Mutating a nanobody against a PPOX class F420-dependent oxidoreductase

The target was a PPOX class F420-dependent oxidoreductase from Chloroflexota.

Target sequence: MSGSPKPFVGLERQEYMSLTTFRKTGVPVSTPVWFAQAENRLYVLTDKKSGKVKRIRNNSAVTVAPCTSSGKLLGSAVEAQVRILPPEEESAAVRALNKKYSWKKKVFELMLVLQRSKRQNIYLEIVER

Starting nanobody, numbered sequentially rather than by an antibody scheme: QVQLQESGGGLVQAGGSLRLSCAASGSTSDIIGTGWYRQAPGKQRELLASILSVGTTKYADSVKDRFTISRDNAKNTVYLQINSLKPEDTAVYYCNSLQLLPDISVRDYWGQGTQVTVSS

In silico complex, binder last:
């Protein structure tokens, strides 16, 4: 489908997006996250035990918007759906995030290992609804 | 929060050297790495060197023979020693530090930059 609008056009050239997830009560919680876009998908690396992942397991409907590193919104929110990637489907996310964040992703991963916590990295795949 | 201030830039003749400083203030104990970048007019910002809080360093191939990154933990300052400068090294030099947040996420901070101008 040539000529179709690309999803997430407001996120081009952005380092952070505000990922809004919802508590069981419906209360929104927004956090700035790193993301990488490949084709019509966004990928996010996060901790399996994070609050955002707990909320996503309950409700996979989310919104995304461009933001600063401190979370100040730079554009409109887009309604999206999130899936937690199984390990065998993570390769595209790994490549996209490595390309965009380079040494920063490597140091982040190293520091999580050094904390000797029981954290586990997971990847999120986000598509427009 | 973390604030970064670059200093040490200026005008220098080709073949000369400068030592750039990136002084950090605020919640500096949570900084896990710092990178030095430069941006010449009309070009994209490029990564030159990085140093992790554990001491590991990495360099872009274009500068690894001439640039050295180091850290003074007592002063919360990361240095970039830039030697054998060439006119093509003329750029604004920026530092960027990563802060690890409690929710196992990261935030980065940029300094305002310091101008390096190399005359032939």
């Amino acid at each position: 489908m040539s000529g179709s609008p690309k999803p997430f056009v407001g996120l081009e050239r952005q380092e952070y997006m505000s990922l809004t997830t919802f508590r069981k009560t419906g209360v929104p919680v927004s956090t700035p996250v790193w993301f990488a876009q490949a084709e019509n998908r966004l990928y996010v690396l996060t901790d399996k035990k994070s609050g955002k992942v707990k909320r996503i397991r309950n409700n996979s409907a989310v919104t995304v918007a461009p933001c600063t590193s401190s979370g100040k919104l730079l554009g409109s929110a887009v309604e999206a759906q999130v899936r937690i990637l199984p390990p065998e489907e993570e390769s595209a996310a790994v490549r996209a995030l490595n390309k965009k964040y380079s040494w920063k992703k490597k140091v982040f991963e190293l520091m999580l290992v050094l904390q000797r916590s029981k954290r586990q990295n997971i990847y999120l795949e986000i598509v427009e609804r | 929060q973390v604030q970064l201030q670059e200093s040490g830039g200026g005008l220098v003749q080709a073949g000369g050297s400068l030592r750039l400083s990136c002084a950090a203030s605020g919640s500096t104990s949570d900084i896990i790495g710092t990178g030095w970048y430069r941006q010449a007019p009309g070009k994209q910002r490029e990564l030159l060197a990085s140093i992790l809080s554990v001491g590991t360093t990495k360099y872009a191939d274009s500068v690894k023979d001439r640039f050295t990154i180091s850290r003074d933990n007592a002063k919360n300052t990361v240095y970039l020693q830039i030697n054998s400068l060439k006119p093509e090294d003329t750029a604004v030099y920026y530092c960027n530090s990563l802060q690890l947040l409690p929710d196992i996420s990261v935030r980065d901070y940029w300094g305002q930059g310091t101008q390096v101008t190399v005359s032939s």

All structures described here were modelled, and every binding outcome is a prediction drawn from them, not a measurement.

Trial 1. The mutation I104Y, in the binder's CDR3, was predicted to be beneficial. The starting design had no reliable placement on the target. With Tyr104 it found one, in which the new side chain packed against target Asp47, Leu112 and Arg116 and hydrogen-bonded to Arg116. Tyrosine can combine packing with a polar bond, as isoleucine's side chain cannot, and this may have helped anchor the loop. The variant became the incumbent, the best design so far.

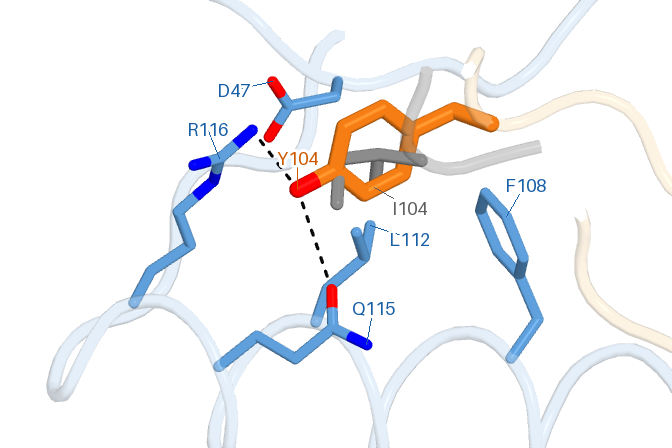
I104Y with target Asp47, Phe108, Leu112, Gln115 and Arg116, showing the old side chain in gray, the new one in orange and the target's residues in blue. Each close-up shows one of several predicted models, with close polar atoms joined by dashes; the description keeps to bonds found in a majority of the models.

Trial 2. With G35D in CDR1, computed binding went down sharply. Binder Gly35 had only grazed Trp103, on a target helix, and the aspartate variant could not be placed with confidence. A charged side chain may have been hard to bury beside that ring, or may simply not have fitted. The incumbent was retained.

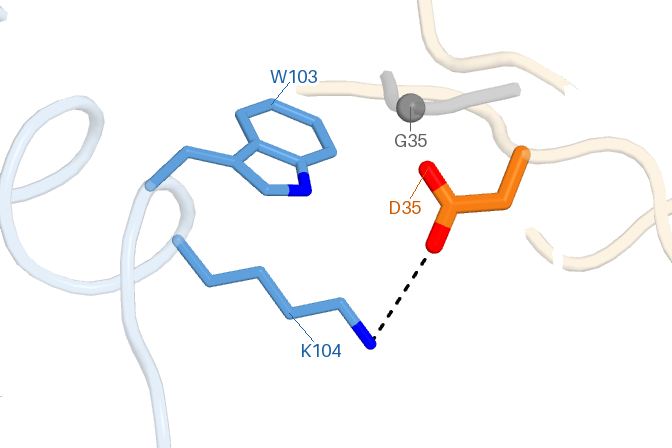
G35D with target Trp103 and Lys104.

Trial 3. G35N, at the same position, had a strongly negative predicted effect and was also discarded. Again the model settled on no definite complex. Asparagine is about the size of aspartate but uncharged, so charge alone was unlikely to explain the previous result.

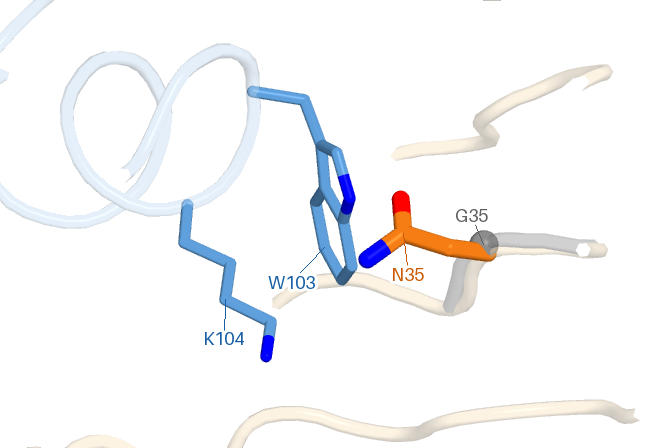
G35N with target Trp103 and Lys104.

Trial 4. G35M was predicted to be highly deleterious, leaving the incumbent in place. Flexible, nonpolar methionine is usually a good partner for tryptophan, yet the pose became uncertain here too. Three different chemistries had given the same result, suggesting that this binding arrangement left little room between binder position 35 and target Trp103.

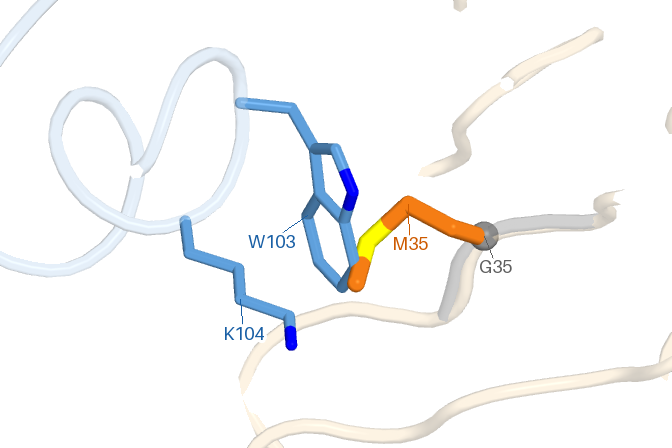
G35M with target Trp103 and Lys104.

Trial 5. D103H and V106P were made together in CDR3, and computed binding went up. Binder Asp103 had lightly touched target Thr31 and Lys52, whereas His103 held no consistent contact. Pro106 kept valine's packing on target Trp34 and Phe108 and added a hydrogen bond from its backbone to Tyr16. Meanwhile, binder Tyr104 exchanged its packing on Asp47 for Phe108. Proline stacks well on aromatic rings and may have stiffened the loop, but this trial could not apportion the credit. Both mutations entered the incumbent.

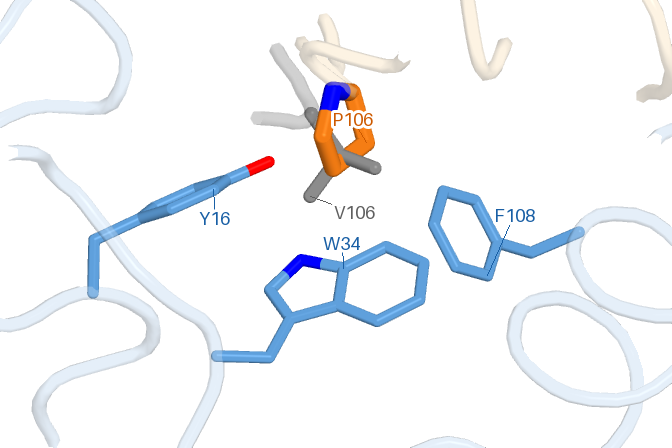
V106P with target Tyr16, Trp34 and Phe108.

Trial 6. For the CDR3 pair L98R and Y104N, the predicted effect was strongly negative. Binder Leu98 had packed against target Trp34, Trp103 and Lys104, while Tyr104 had lain on Phe108 and Leu112 and by now bonded to Gln115. The double mutant had no dependable pose and was dropped. Arginine might have been repelled by target Lys104, and asparagine gave up an aromatic ring, so this result alone could not single out either.

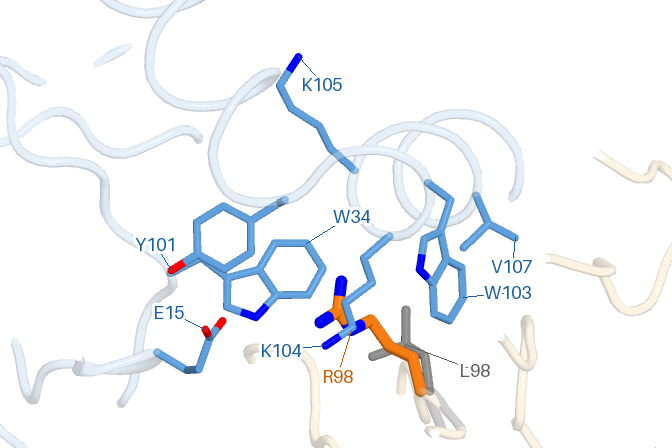
L98R with target Glu15, Trp34, Tyr101, Trp103, Lys104, Lys105 and Val107.

Trial 7. P106R sent computed binding far below the incumbent's. Binder Pro106 had nestled against target Trp34 and Phe108 with its backbone bonded to Tyr16; with arginine, no convincing complex formed. A long, positive side chain probably suited neither this aromatic site nor the neighboring target Lys104.

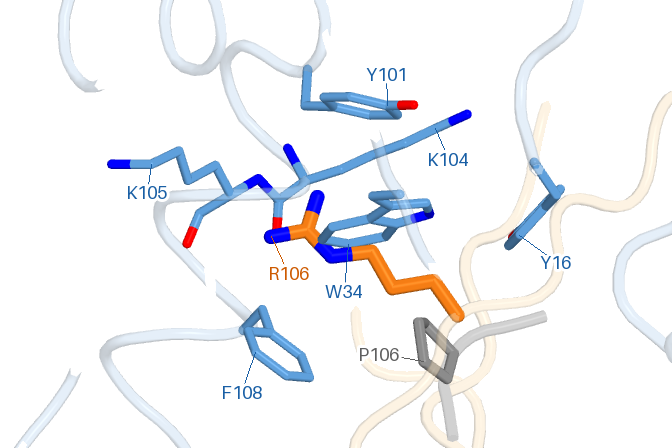
P106R with target Tyr16, Trp34, Tyr101, Lys104, Lys105 and Phe108.

Trial 8. The combination of N96A and Y104R in CDR3 was predicted to be deleterious and was not kept. Ala96 lost asparagine's hydrogen bond to target Lys104. Arg104 gave up tyrosine's contacts with Phe108, Leu112 and Gln115, bonding instead through its backbone to Arg119. The binder shifted: its Tyr37, Val54 and Ser105 gained packing on Trp103, Met111 and Val33, respectively, but Ile32 left Val107 and Leu98 left both tryptophans. The gains apparently did not cover the losses, and either mutation could have been responsible.

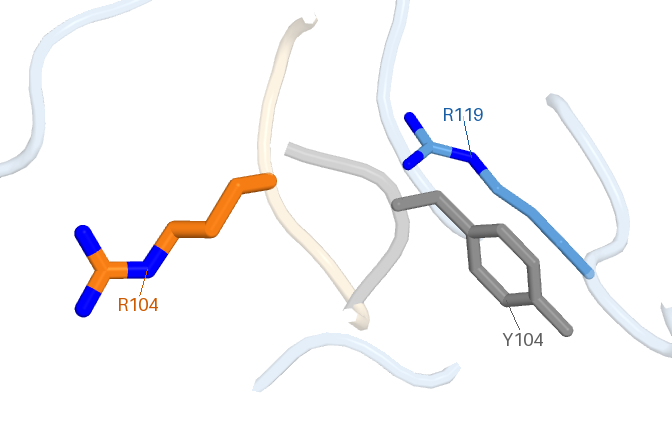
Y104R with target Arg119.

Trial 9. P106K had a large negative predicted effect, so the incumbent stood. Like arginine, lysine left the binder without a trustworthy pose. This strengthened the inference that a long cation was a poor substitute for proline against target Tyr16, Trp34 and Phe108.

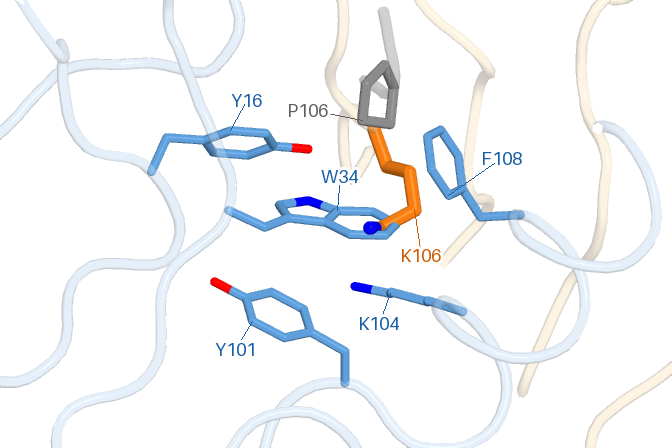
P106K with target Tyr16, Trp34, Tyr101, Lys104 and Phe108.

Trial 10. Y104N, this time alone, was predicted to be highly beneficial and became the incumbent. In place of tyrosine's helix contacts with Phe108, Leu112 and Gln115, binder Asn104 packed on target strand residue Thr31, hydrogen-bonded to Lys52 and used its backbone to bond to Arg119. Its neighbor Ser105 gained packing on Val33 and Trp34 and a hydrogen bond to the Trp34 backbone. Binder Leu98 lost its packing on Trp103, and Asp108 lost a hydrogen bond to Tyr16. The short polar amide seemed to let CDR3 settle against the strand. Since the two variants differed only at position 98, this result also identified L98R as the damaging mutation in trial 6.

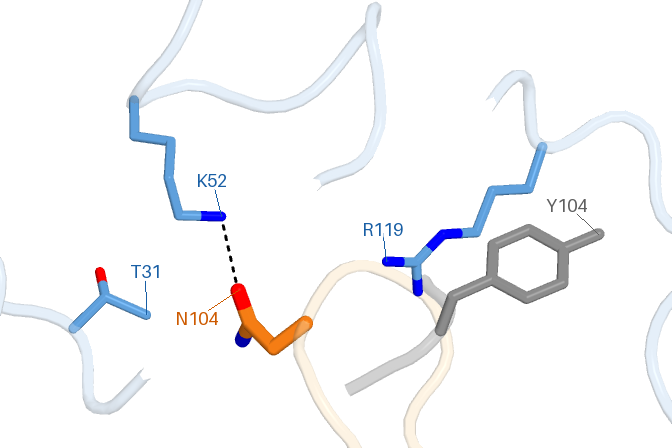
Y104N with target Thr31, Lys52 and Arg119.

Trial 11. With L101F in CDR3, computed binding went down, and the mutation was set aside. Leucine and phenylalanine each merely brushed target Arg119, so the direct contacts explained little. Binder Asn104, however, lost its hold on Thr31 and Lys52, suggesting that the bulkier residue disturbed the loop.

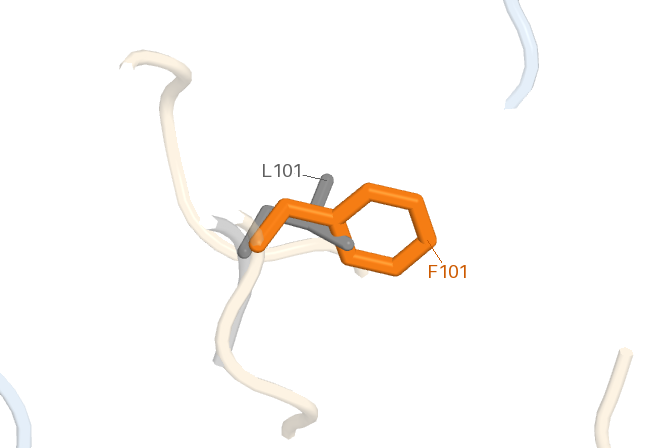
L101F, with no target residue near enough to be drawn.

Trial 12. The reversion P106V was predicted to be deleterious, and proline stayed. Binder Val106 packed on target Tyr16, Trp34 and Phe108 but lacked the backbone hydrogen bond to Tyr16. Binder His103 lost a bond it had acquired to Asp47, and Asn104 came away from Thr31. Extra packing by binder Val54, Leu98 and Leu100 on the target's helical face did not compensate, nor did separating binder Lys58 from the like-charged target Lys106. Proline's value therefore seemed to lie in shaping the loop as well as filling the site.

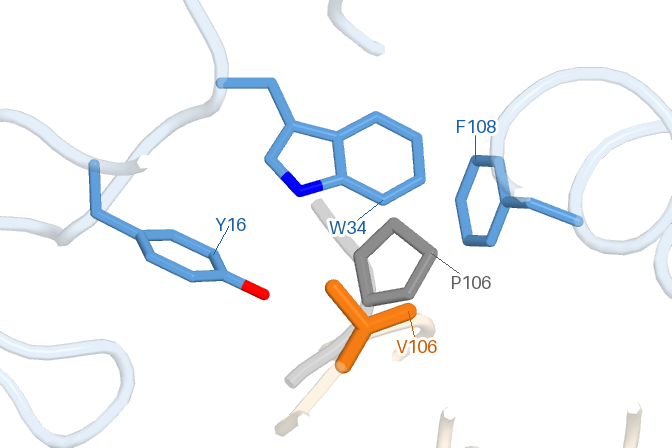
P106V with target Tyr16, Trp34 and Phe108.

Trial 13. P102R and P106W, both in CDR3, lowered computed binding steeply and were rejected. Binder Pro102 had skimmed target Asp47 and Arg119, while Arg102 found no lasting partner. Trp106 still packed on Trp34 and Phe108, but without the bond to Tyr16. Binder His103 lost Asp47, and Asn104 traded Thr31 and Lys52 for Leu112, while Val54 and Leu98 gained helix packing. Removing two prolines may have loosened the loop, though their separate roles were unresolved.

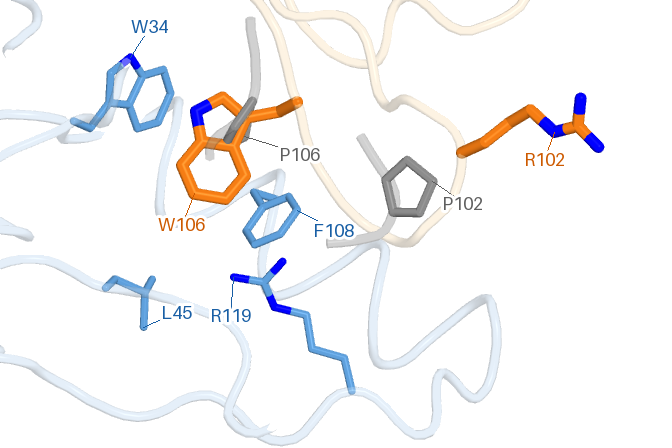
P106W and P102R with target Trp34, Leu45, Phe108 and Arg119.

Trial 14. P106D was predicted to be roughly neutral. The binder adopted a different pose, with Asp106 away from the aromatic site. It packed on target Thr31 and Gly51, hydrogen-bonded with Ser50, Gly51 and the Lys52 backbone, and formed salt bridges with Lys52 and Arg55. That basic patch suited a carboxylate, but the similar outcome did not mean that aspartate could do proline's job in the previous pose. The incumbent was unchanged.

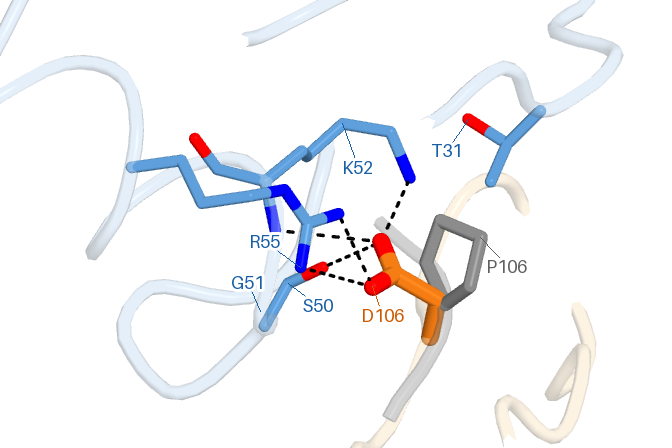
P106D with target Thr31, Ser50, Gly51, Lys52 and Arg55.

Trial 15. N104I restored the starting residue, and the predicted effect was strongly negative. Binder Ile104 made only glancing contact with target Arg119 and lost Thr31 and Lys52. Binder His103 also lost its bond to Asp47, Ser105 its packing on Val33, and Asp108 its backbone bond to Tyr16, although Leu98 regained Trp103. A branched hydrocarbon could not accept a hydrogen bond from lysine, and the surrounding contacts seemed to depend on asparagine, which was retained.

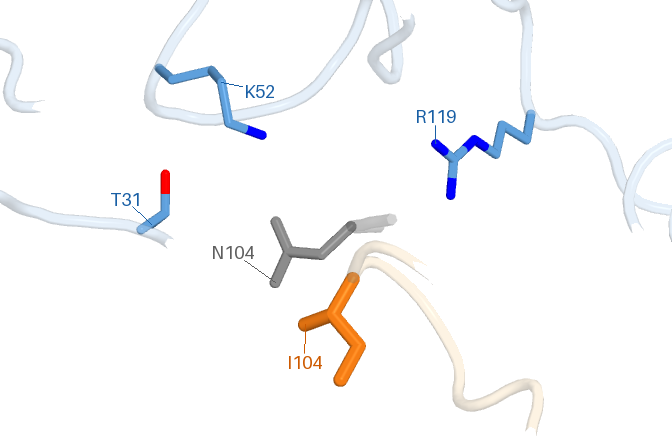
N104I with target Thr31, Lys52 and Arg119.

Trial 16. V54A in CDR2, paired with P102A in CDR3, was predicted to be highly deleterious and was not adopted. Binder Val54 had lightly touched target Leu110, Met111 and Leu114, which Ala54 no longer steadily reached. Ala102 brushed Asp47 and Arg119 just as proline had. Such small contact changes did not account for so large a drop; lost loop rigidity was one possibility.

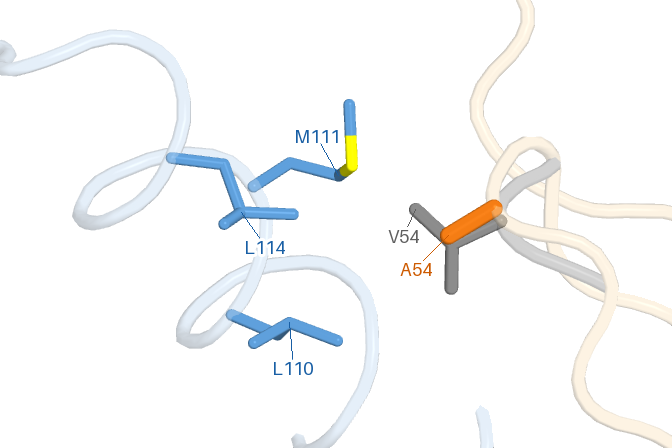
V54A with target Leu110, Met111 and Leu114.

Trial 17. When G35Y in CDR1 was combined with S105R in CDR3, computed binding went down. Binder Tyr35 packed on target Lys104, but in a shifted pose, consistent with limited room at that position. Arg105 packed on Thr31, giving up serine's contacts with Val33 and Trp34. Binder Lys58, Leu100 and His103 gained packing, while Tyr37 lost its hydrogen bond to Trp103 and Asn104 lost Thr31 and Lys52. Either enlargement could have displaced the binder, and neither was carried forward.

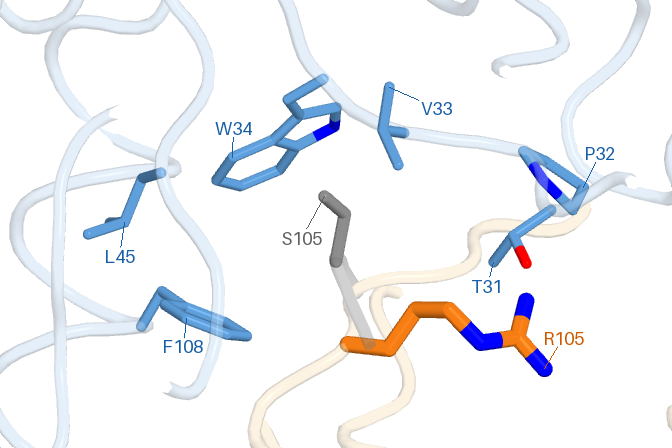
S105R with target Thr31, Pro32, Val33, Trp34, Leu45 and Phe108.

The best design overall was the incumbent from trial 10, carrying D103H, I104N and V106P. Its modelled interface was confident, and its predicted binding was far better than that of the start.

Final sequence: QVQLQESGGGLVQAGGSLRLSCAASGSTSDIIGTGWYRQAPGKQRELLASILSVGTTKYADSVKDRFTISRDNAKNTVYLQINSLKPEDTAVYYCNSLQLLPHNSPRDYWGQGTQVTVSS

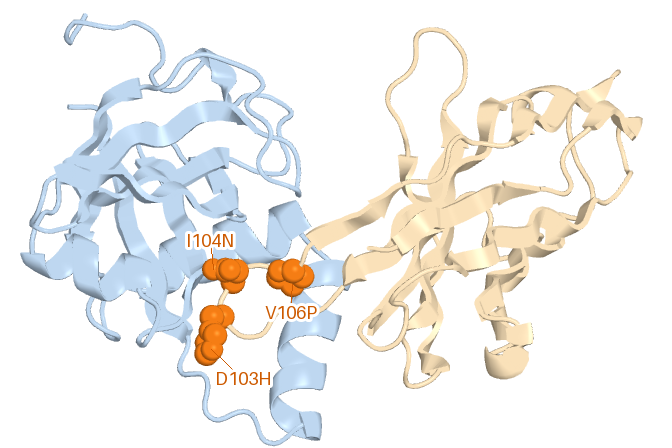
The final complex, with the target in pale blue, the binder in pale orange and the side chains that differ from the start as orange spheres.

Against this target, the predictions favored an interface carried mainly by CDR3. The clearest preferences were for a short polar asparagine at binder position 104, meeting target Thr31, Lys52 and Arg119, and a compact, rigid proline at 106, against Tyr16, Trp34 and Phe108. Nonpolar Leu98 was favored over arginine beside target Trp34 and Lys104, as was glycine over larger residues at 35 beside Trp103.

Other modelled contacts were not tested singly. Binder Ser105 fitted against Val33 and Trp34, His103 bonded to Asp47, and Asn96 and Asp108 offered a hydrogen bond and a salt bridge, respectively, to target Lys104. Binder Arg107 and Asp108 engaged the Ser69 loop. Ile32, Tyr37, Leu47, Ser50, Leu52 and Leu100 of the binder covered the target's hydrophobic helical face from Trp103 to Met111.

The predictions argued against side chains at binder position 35, long positive residues at 98 or 106, and isoleucine at 104. Above all, they favored preserving the polar contacts of CDR3, since added packing elsewhere repeatedly failed to make up for losing them.